How does a small protein grip a surface where greasy side chains sit right beside charged ones? That was the problem posed by our target, an ATP-binding protein, whose site mixes leucines and aromatic rings with arginines and lysines. Covering nonpolar surface usually pays, but stripping water from a charge has a price.

The target sequence was: MRIPFKEFVKKEMEDAAVLIACGLPATNKTETMEVVARLKGYAMLRTDLIRKEVLKNEDIFDEKVAANMDKRRLVYDAMFSRADDLASQGKGVIMDATFISQRLRMRAAEVAAKNNKTFIIQQTQCPEEYSLAKISKRTKENYESNALTPQAYFNNKERFEPVDLDMFKRQYPTLSIVHLVVDTASDSDDEWYVIGKVTR

The starting design, an 84-residue minibinder, was: GETYDVAIFEFEEDDLEDIALATVTSFTEDGDEILIIDVTTSEGDFHFRINLSKEEPDGDDPRTYRIDYTDEDGNQFFLIVRRR

Modelled complex:
């Protein structure tokens, strides 16, 4: 299949699912989610923004406070808590994160199952050369020592777990699941296509 | 230069694990304010080079920066940097 992404979102995507991003760096994950939010009115949660919010009310530079603070899973726990609240209100919810592991995707599936919502995994896919070119362009234009790098891309590629739909169905047998694969090898969202759809 | 307190977290899949606190003094290079941070922990040695002139301060506290950082090996970190 090769369906224009925006047409698919308008005509086929549900109004109030739980939707997660999935894909390697520089594959336009956030941009596809922004299109869904705009066209379908989903509430959008982003781990990169939540990361900048956490710890604002804590004196992290006090060693006693830092030593006693449990910082593990802080960002994802906040995102999933907010997602659960939004889904319980009947809203469509986007969780824009890397979701590199099945374990984290399962936590997102739990939000969908708990709230009786369809769980959508929107996986972006680009040729490696496209993503590396995009990373190179960001580095030149931004000139930052902390920019995303080709090595970070390959580290993510090595750790990326394939989407396994059977794992979700074993845990949540009644959960409706949609796995989308979107070809995002263009800087224009008019040139993105849904190239795969699996419903379980 | 200016003296900064630094809190360093490694992140993987967007979650945080703290690795160090540090205090560093900035210097000027080509008109930009630069931080060099070298820390040794039980988890290893870490080196950070940050151009603060290219970062945006926290809107709630203009002396504080919240910075995503990727090292030369592709490891990803989150730094909270605050001027004393």
């Amino acid at each position: 299949m090769r369906i224009p992404f925006k047409e698919f979102v308008k005509k086929e995507m549900e109004d109030a699912a739980v939707l997660i991003a999935c894909g390697l760096p520089a594959t336009n994950k956030t941009e596809t989610m922004e299109v869904v939010a705009r066209l379908k009115g989903y509430a959008m949660l982003r781990t990169d923004l939540i990361r900048k919010e956490v710890l604002k009310n804590e004196d992290i530079f006090d060693e006693k406070v830092a030593a006693n603070m449990d910082k593990r899973r802080l960002v994802y726990d906040a995102m999933f808590s907010r997602a659960d609240d939004l889904a319980s209100q009947g809203k469509g919810v986007i969780m824009d994160a890397t979701f590199i592991s099945q374990r984290l995707r399962m936590r997102a599936a739990e939000v969908a199952a708990k709230n009786n919502k369809t769980f959508i995994i929107q996986q972006t896919q680009c040729p490696e050369e496209y993503s590396l070119a995009k990373i190179s362009k960001r580095t030149k234009e931004n000139y930052e020592s902390n920019a995303l790098t080709p090595q970070a891309y390959f580290n993510n590629k090595e750790r990326f777990e394939p989407v396994d739909l059977d794992m979700f169905k074993r845990q949540y047998p009644t959960l409706s699941i949609v796995h989308l694969v979107v070809d995002t090898a263009s800087d224009s969202d008019d040139e993105w296509y849904v190239i795969g759809k699996v419903t379980r | 230069g200016e003296t900064y307190d630094v809190a360093i977290f490694e992140f993987e899949e967007d979650d945080l694990e703290d690795i160090a606190l540090a205090t560093v003094t900035s210097f000027t290079e080509d008109g930009d304010e630069i931080l060099i941070i070298d820390v040794t922990t039980s988890e290893g040695d870490f080196h950070f080079r940050i151009n603060l002139s290219k970062e945006e301060p926290d809107g709630d506290d203009p002396r504080t920066y919240r910075i995503d950082y990727t090292d030369e090996d592709g490891n990803q970190f989150f730094l909270i940097v605050r001027r004393r």

Every structure here was computed, and every outcome came from comparing predicted interfaces, with nothing measured. Each round edited the binder and was judged against the baseline, the best design up to that point.

Round one combined A7I, D14P and I80W, and predicted binding was sharply reduced. The binder's A7 and I80 had rested against target F61, while its loop residue D14 had paired with target R51 and hydrogen-bonded to T47. The variant could not be placed reliably. Crowding or a stiffened loop might have been responsible, but the edits could not be separated.

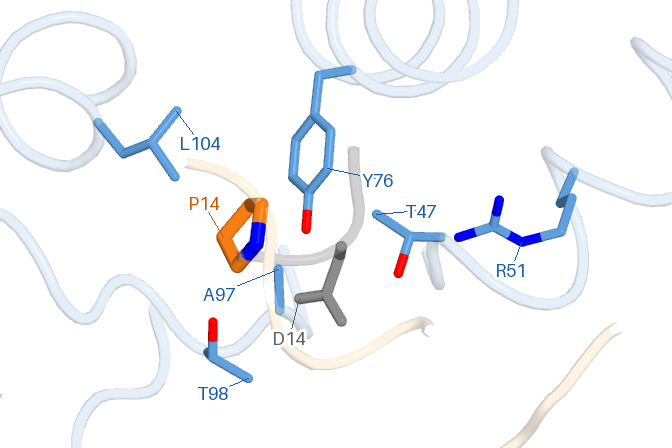
D14P near target T47, R51, Y76 and T98, with the old side chain gray, the new one orange and target residues blue. In every panel, a dashed line is a polar contact in that particular model; the text goes by what most predictions agree on, which may be fewer bonds.

Round two tried R66Y, on strand 6, and predicted binding was unchanged. Tyrosine lay against target K52 and K56 as arginine had. Removing a positive charge beside lysines sounds attractive, yet it brought no evident gain, and the starting design remained the baseline.

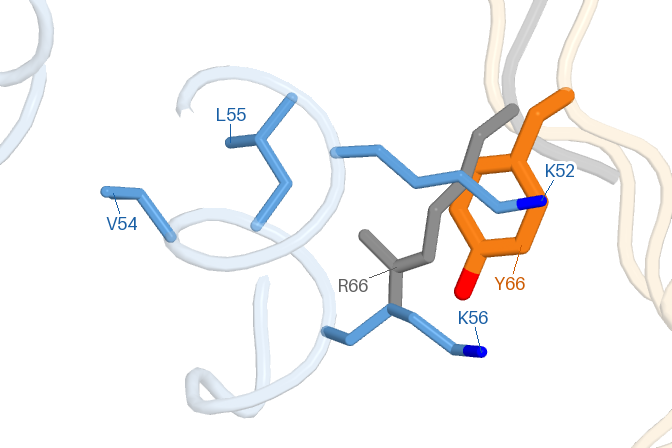
R66Y beside target K52, L55 and K56.

With T70L and I80F in round three, the modelled interaction got weaker. Binder T70 had touched target T149, and binder I80 had met target L55 and F61. No dependable pose emerged, so the idea that phenylalanine was too bulky remained a guess.

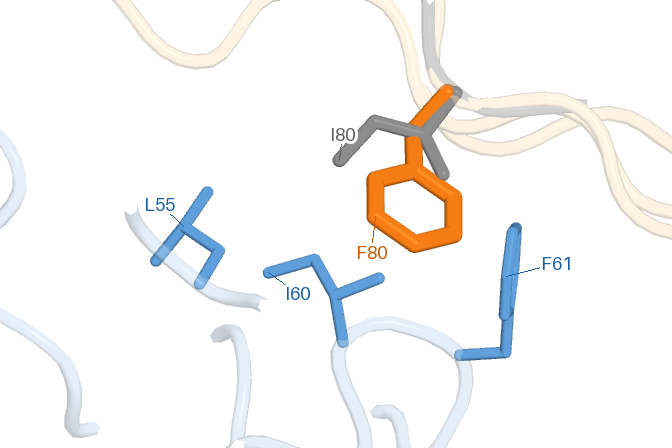
I80F, with the variant laid onto the earlier design's pose, near target L55, I60 and F61.

Round four paired V6L with F78Q and was predicted to diminish binding greatly. Binder V6 had only grazed the target, whereas F78, on strand 7, had leaned on target R51 and K52. Glutamine may have been a poor cover for their hydrocarbon stems, though the variant's placement was too uncertain to tell.

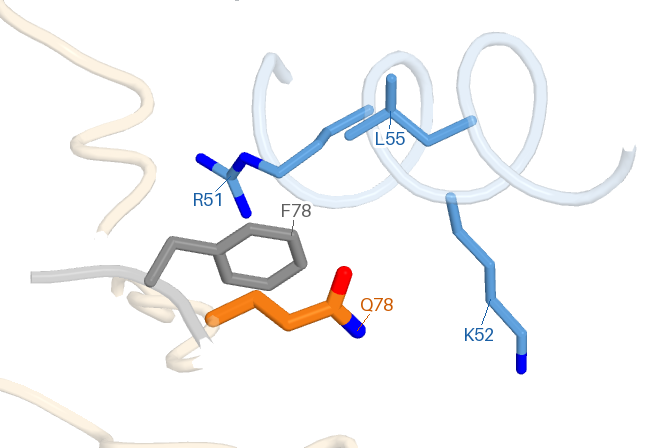
F78Q beside target R51, K52 and L55.

Round five brought F11I, D18Y and R66Y together, and predicted binding improved. On strand 1, I11 kept the contact with target R51. On strand 2, Y18 traded a salt bridge to target K71 for a hydrogen bond to E63 and packing against A66 and A67, small residues that leave room for a ring. R66Y had been neutral alone, which suggested that the other edits, or the combination, mattered. All three entered the baseline.

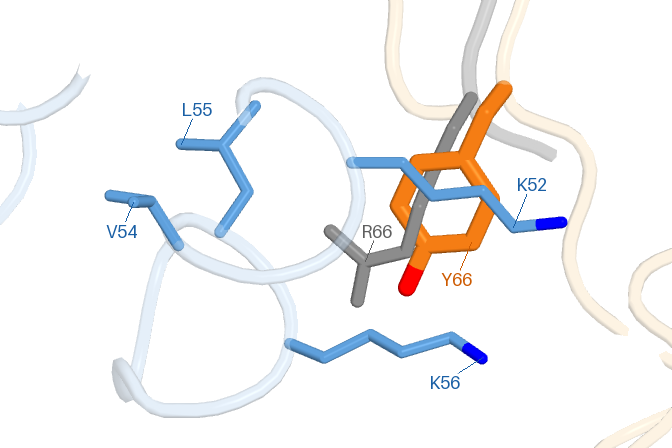
R66Y with target K52, V54, L55 and K56.

Round six made the single edit I80V, on strand 7, and the modelled interaction got stronger. Valine kept target F61 as a partner and met I60 in place of L55. This nonpolar patch seemed to prefer a compact side chain, consistent with the earlier rounds containing tryptophan and phenylalanine here. V80 was carried forward.

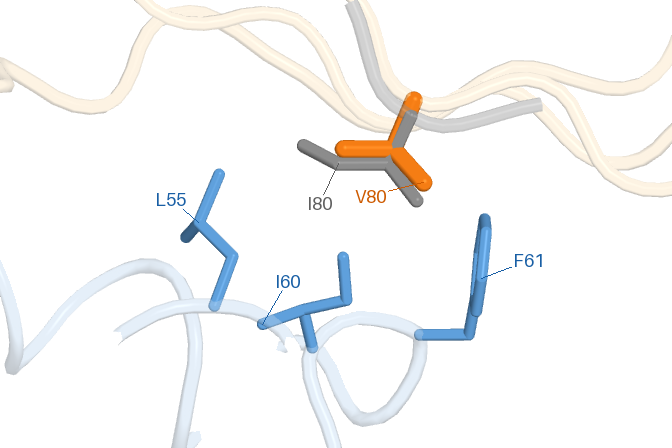
I80V among target L55, I60 and F61.

In round seven, D15G and Y66F left predicted binding about the same. Binder D15 had formed a salt bridge with target R73 and hydrogen bonds to the backbone of L74, V75 and Y76. Glycine gave these up, and the contacts did not explain why that cost so little. Binder F66 kept the tyrosine's partners. Neither edit was retained.

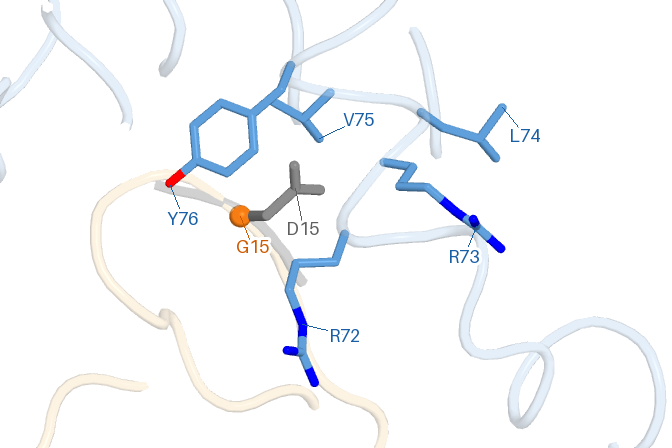
D15G beside target R73, L74, V75 and Y76.

Round eight tested D5E, on strand 1, with no appreciable change in predicted binding. Both acids rested on target F61, so the extra methylene apparently added little, and the baseline stood.

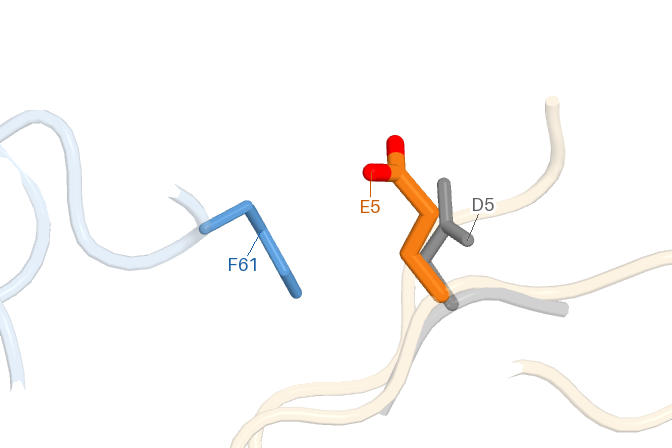
D5E next to target F61.

Round nine introduced E13L, D14E and D68A, giving what was expected to be a weaker binder. E14 preserved most of the aspartate's contacts. However, binder position 13 lost its salt bridge to target R103, and position 68 lost its bridge to target R51, with both replacements scarcely reaching the target. Those losses offered a plausible cause, though none was tested alone.

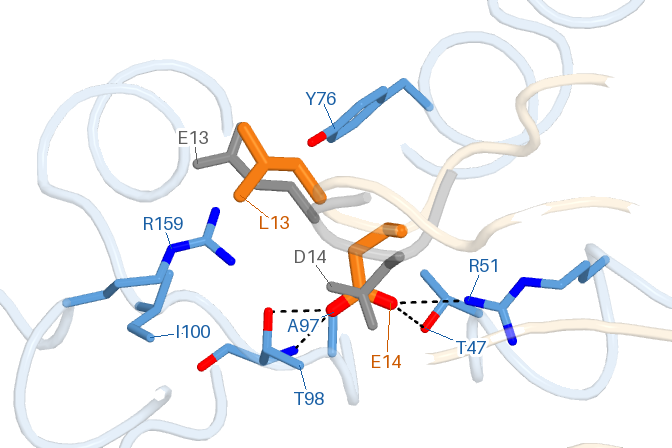
D14E and E13L near target T47, R51, Y76, T98 and R159.

After Y18L and L21F in round ten, both on strand 2, the modelled interaction held steady. L18 largely withdrew from target A66 and A67, while F21 kept target F61 and reached A66. The shifts may have offset each other, and neither was kept.

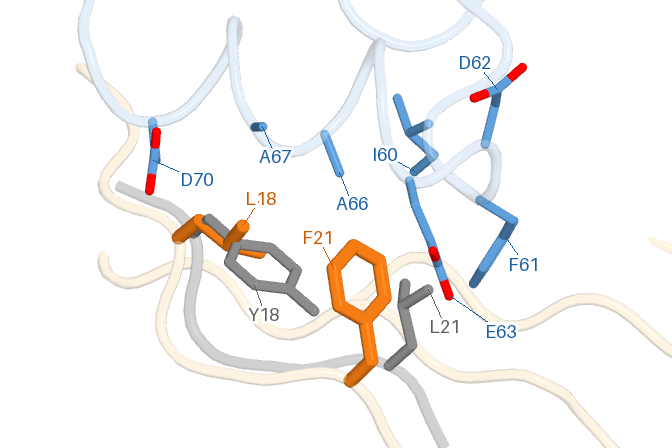
L21F and Y18L near target F61, E63, A66 and A67.

Round eleven, D14T with F78L, was predicted to boost binding. Threonine surrendered the aspartate's salt bridge to target R51 and its hydrogen bonds to T47, Y76 and T98, and instead touched the nonpolar M79 and L104. Binder L78 kept target L55 and added R51. Perhaps those polar bonds had barely repaid the cost of burying a charge, although either edit could have supplied the gain. Both joined the baseline.

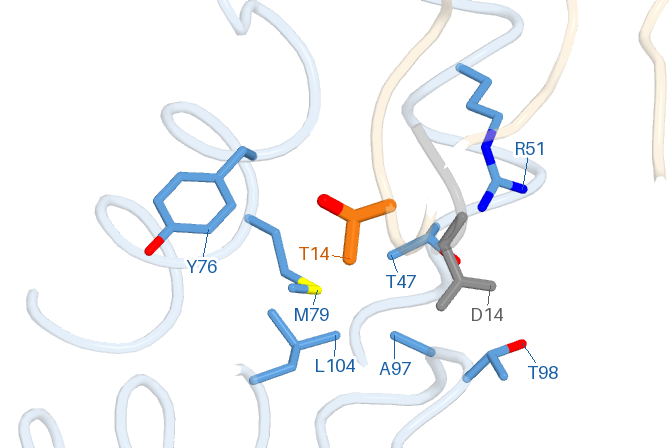
D14T among target T47, R51, Y76, M79 and L104.

Round twelve combined I11G and E55P, and the modelled interaction got much weaker. Binder I11 had lain against target R51, while loop residue E55 had merely brushed target N146. Neither replacement held a lasting contact, and binder T14 lost its backbone hydrogen bond to target R51. Lost support around that arginine was a likely cause, though proline could also have distorted its loop.

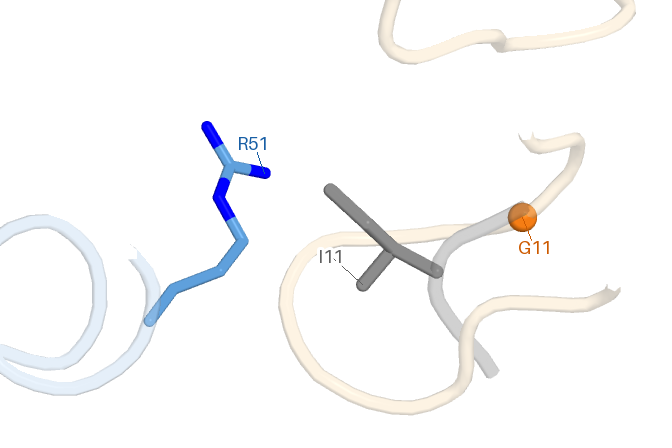
I11G beside target R51.

In round thirteen came T14W and L78V, and predicted binding improved. Tryptophan kept target M79 and L104 and extended to T47, Y76, F80, A97 and F99, with a hydrogen bond to the T98 backbone. An indole, broad and greasy but carrying a hydrogen-bond donor, seemed well suited to that pocket. Binder V78 stayed on target L55, and binder L16 gained a backbone hydrogen bond with target D70. The edits shared the credit and became part of the baseline.

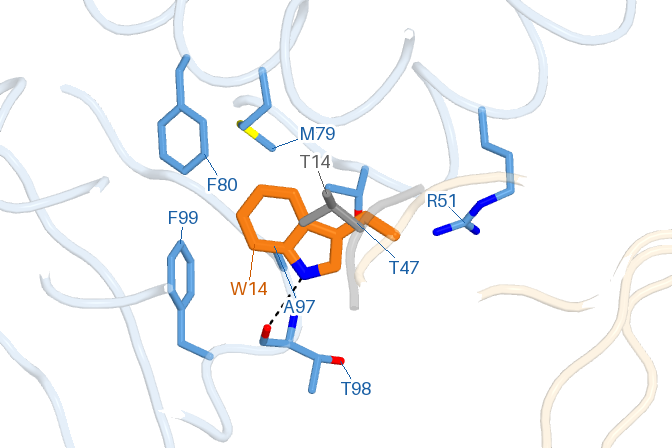
T14W among target M79, F80, A97, T98 and F99.

Round fourteen made two loop edits, K54R and D60T, and predicted binding was essentially unchanged. R54 only skimmed target Y143, and T60 gave up a salt bridge to target K56. That bridge appeared dispensable, and the baseline stayed.

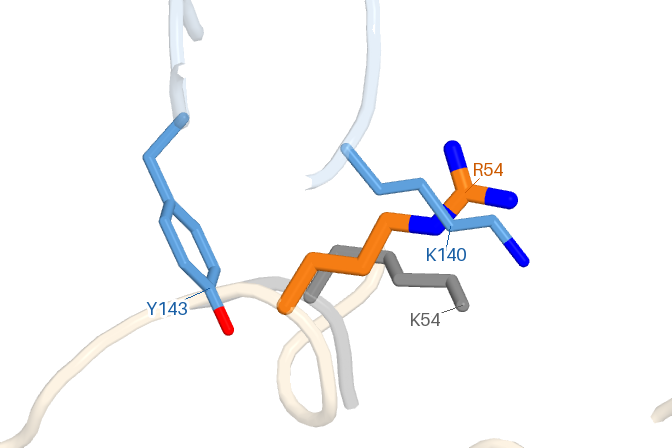
K54R near target K140 and Y143.

Round fifteen applied W14D, Y18P and D68E, and predicted binding was reduced. Aspartate regained hydrogen bonds in the pocket but abandoned target M79, F80, F99 and L104. Proline lost the hydrogen bond to target E63 and may have disturbed strand 2, where binder L16 lost its backbone bond to target D70. Binder position 68 made little contact either way. Poorer pocket filling and a strained strand could both have contributed.

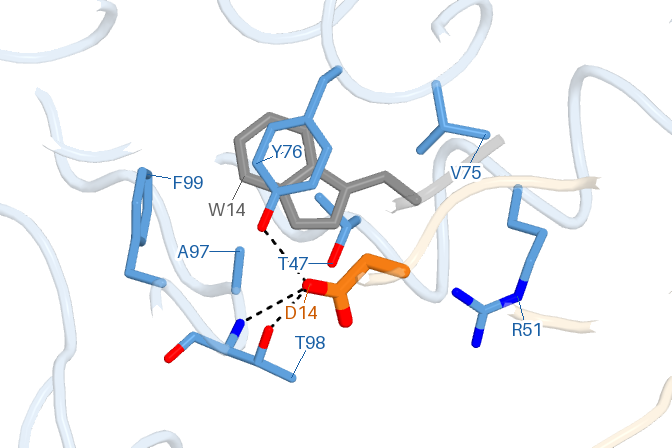
W14D among target T47, R51, Y76, T98 and F99.

Round sixteen tried Y18L and Y66F, and the modelled interaction was about as strong as before. L18 still covered target A66 and A67, and F66 still met target K52, L55 and K56. Neither tyrosine hydroxyl seemed essential, and the edits were not adopted.

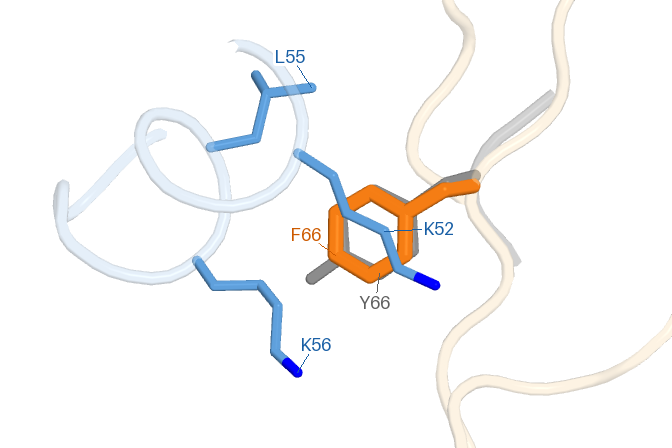
Y66F beside target K52, L55 and K56.

The best design overall came from round thirteen and was expected to be a far stronger binder than the start. Its net edits were F11I, D14W, D18Y, R66Y, F78V and I80V.

Its sequence was: GETYDVAIFEIEEWDLEYIALATVTSFTEDGDEILIIDVTTSEGDFHFRINLSKEEPDGDDPRTYYIDYTDEDGNQFVLVVRRR

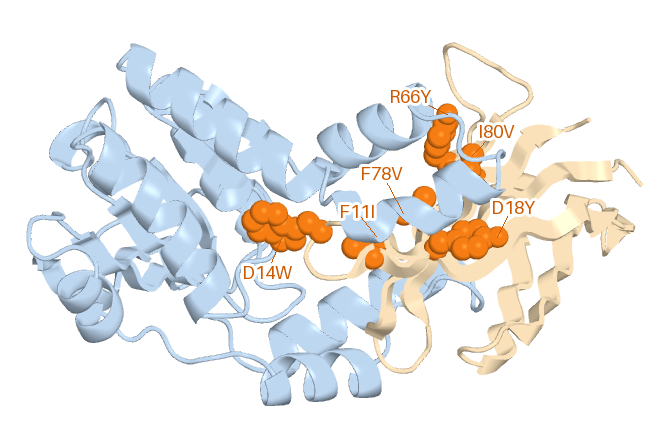
The whole final complex, with the target pale blue, the binder pale orange and side chains that differ from the start as orange spheres.

So what did this target want? The predictions favored designs with a large aromatic at binder position 14, filling the pocket lined by target Y76, M79, F80 and F99. They favored compact nonpolar side chains at binder positions 78 and 80, against the patch of target L55, I60 and F61, with valine at 80 the only gain isolated by a single edit. They also favored keeping a hydrophobic side chain at 11, against target R51, while tyrosine or leucine served at 18 and either tyrosine or phenylalanine at 66.

The warnings all came from combined edits. The predictions disfavored designs with bulky rings at binder position 80, glutamine at 78, glycine at 11, proline at 14 or 18, or the acids at 13 and 68 removed together. On balance, they favored nonpolar side chains sized to each patch, even where a salt bridge had to go.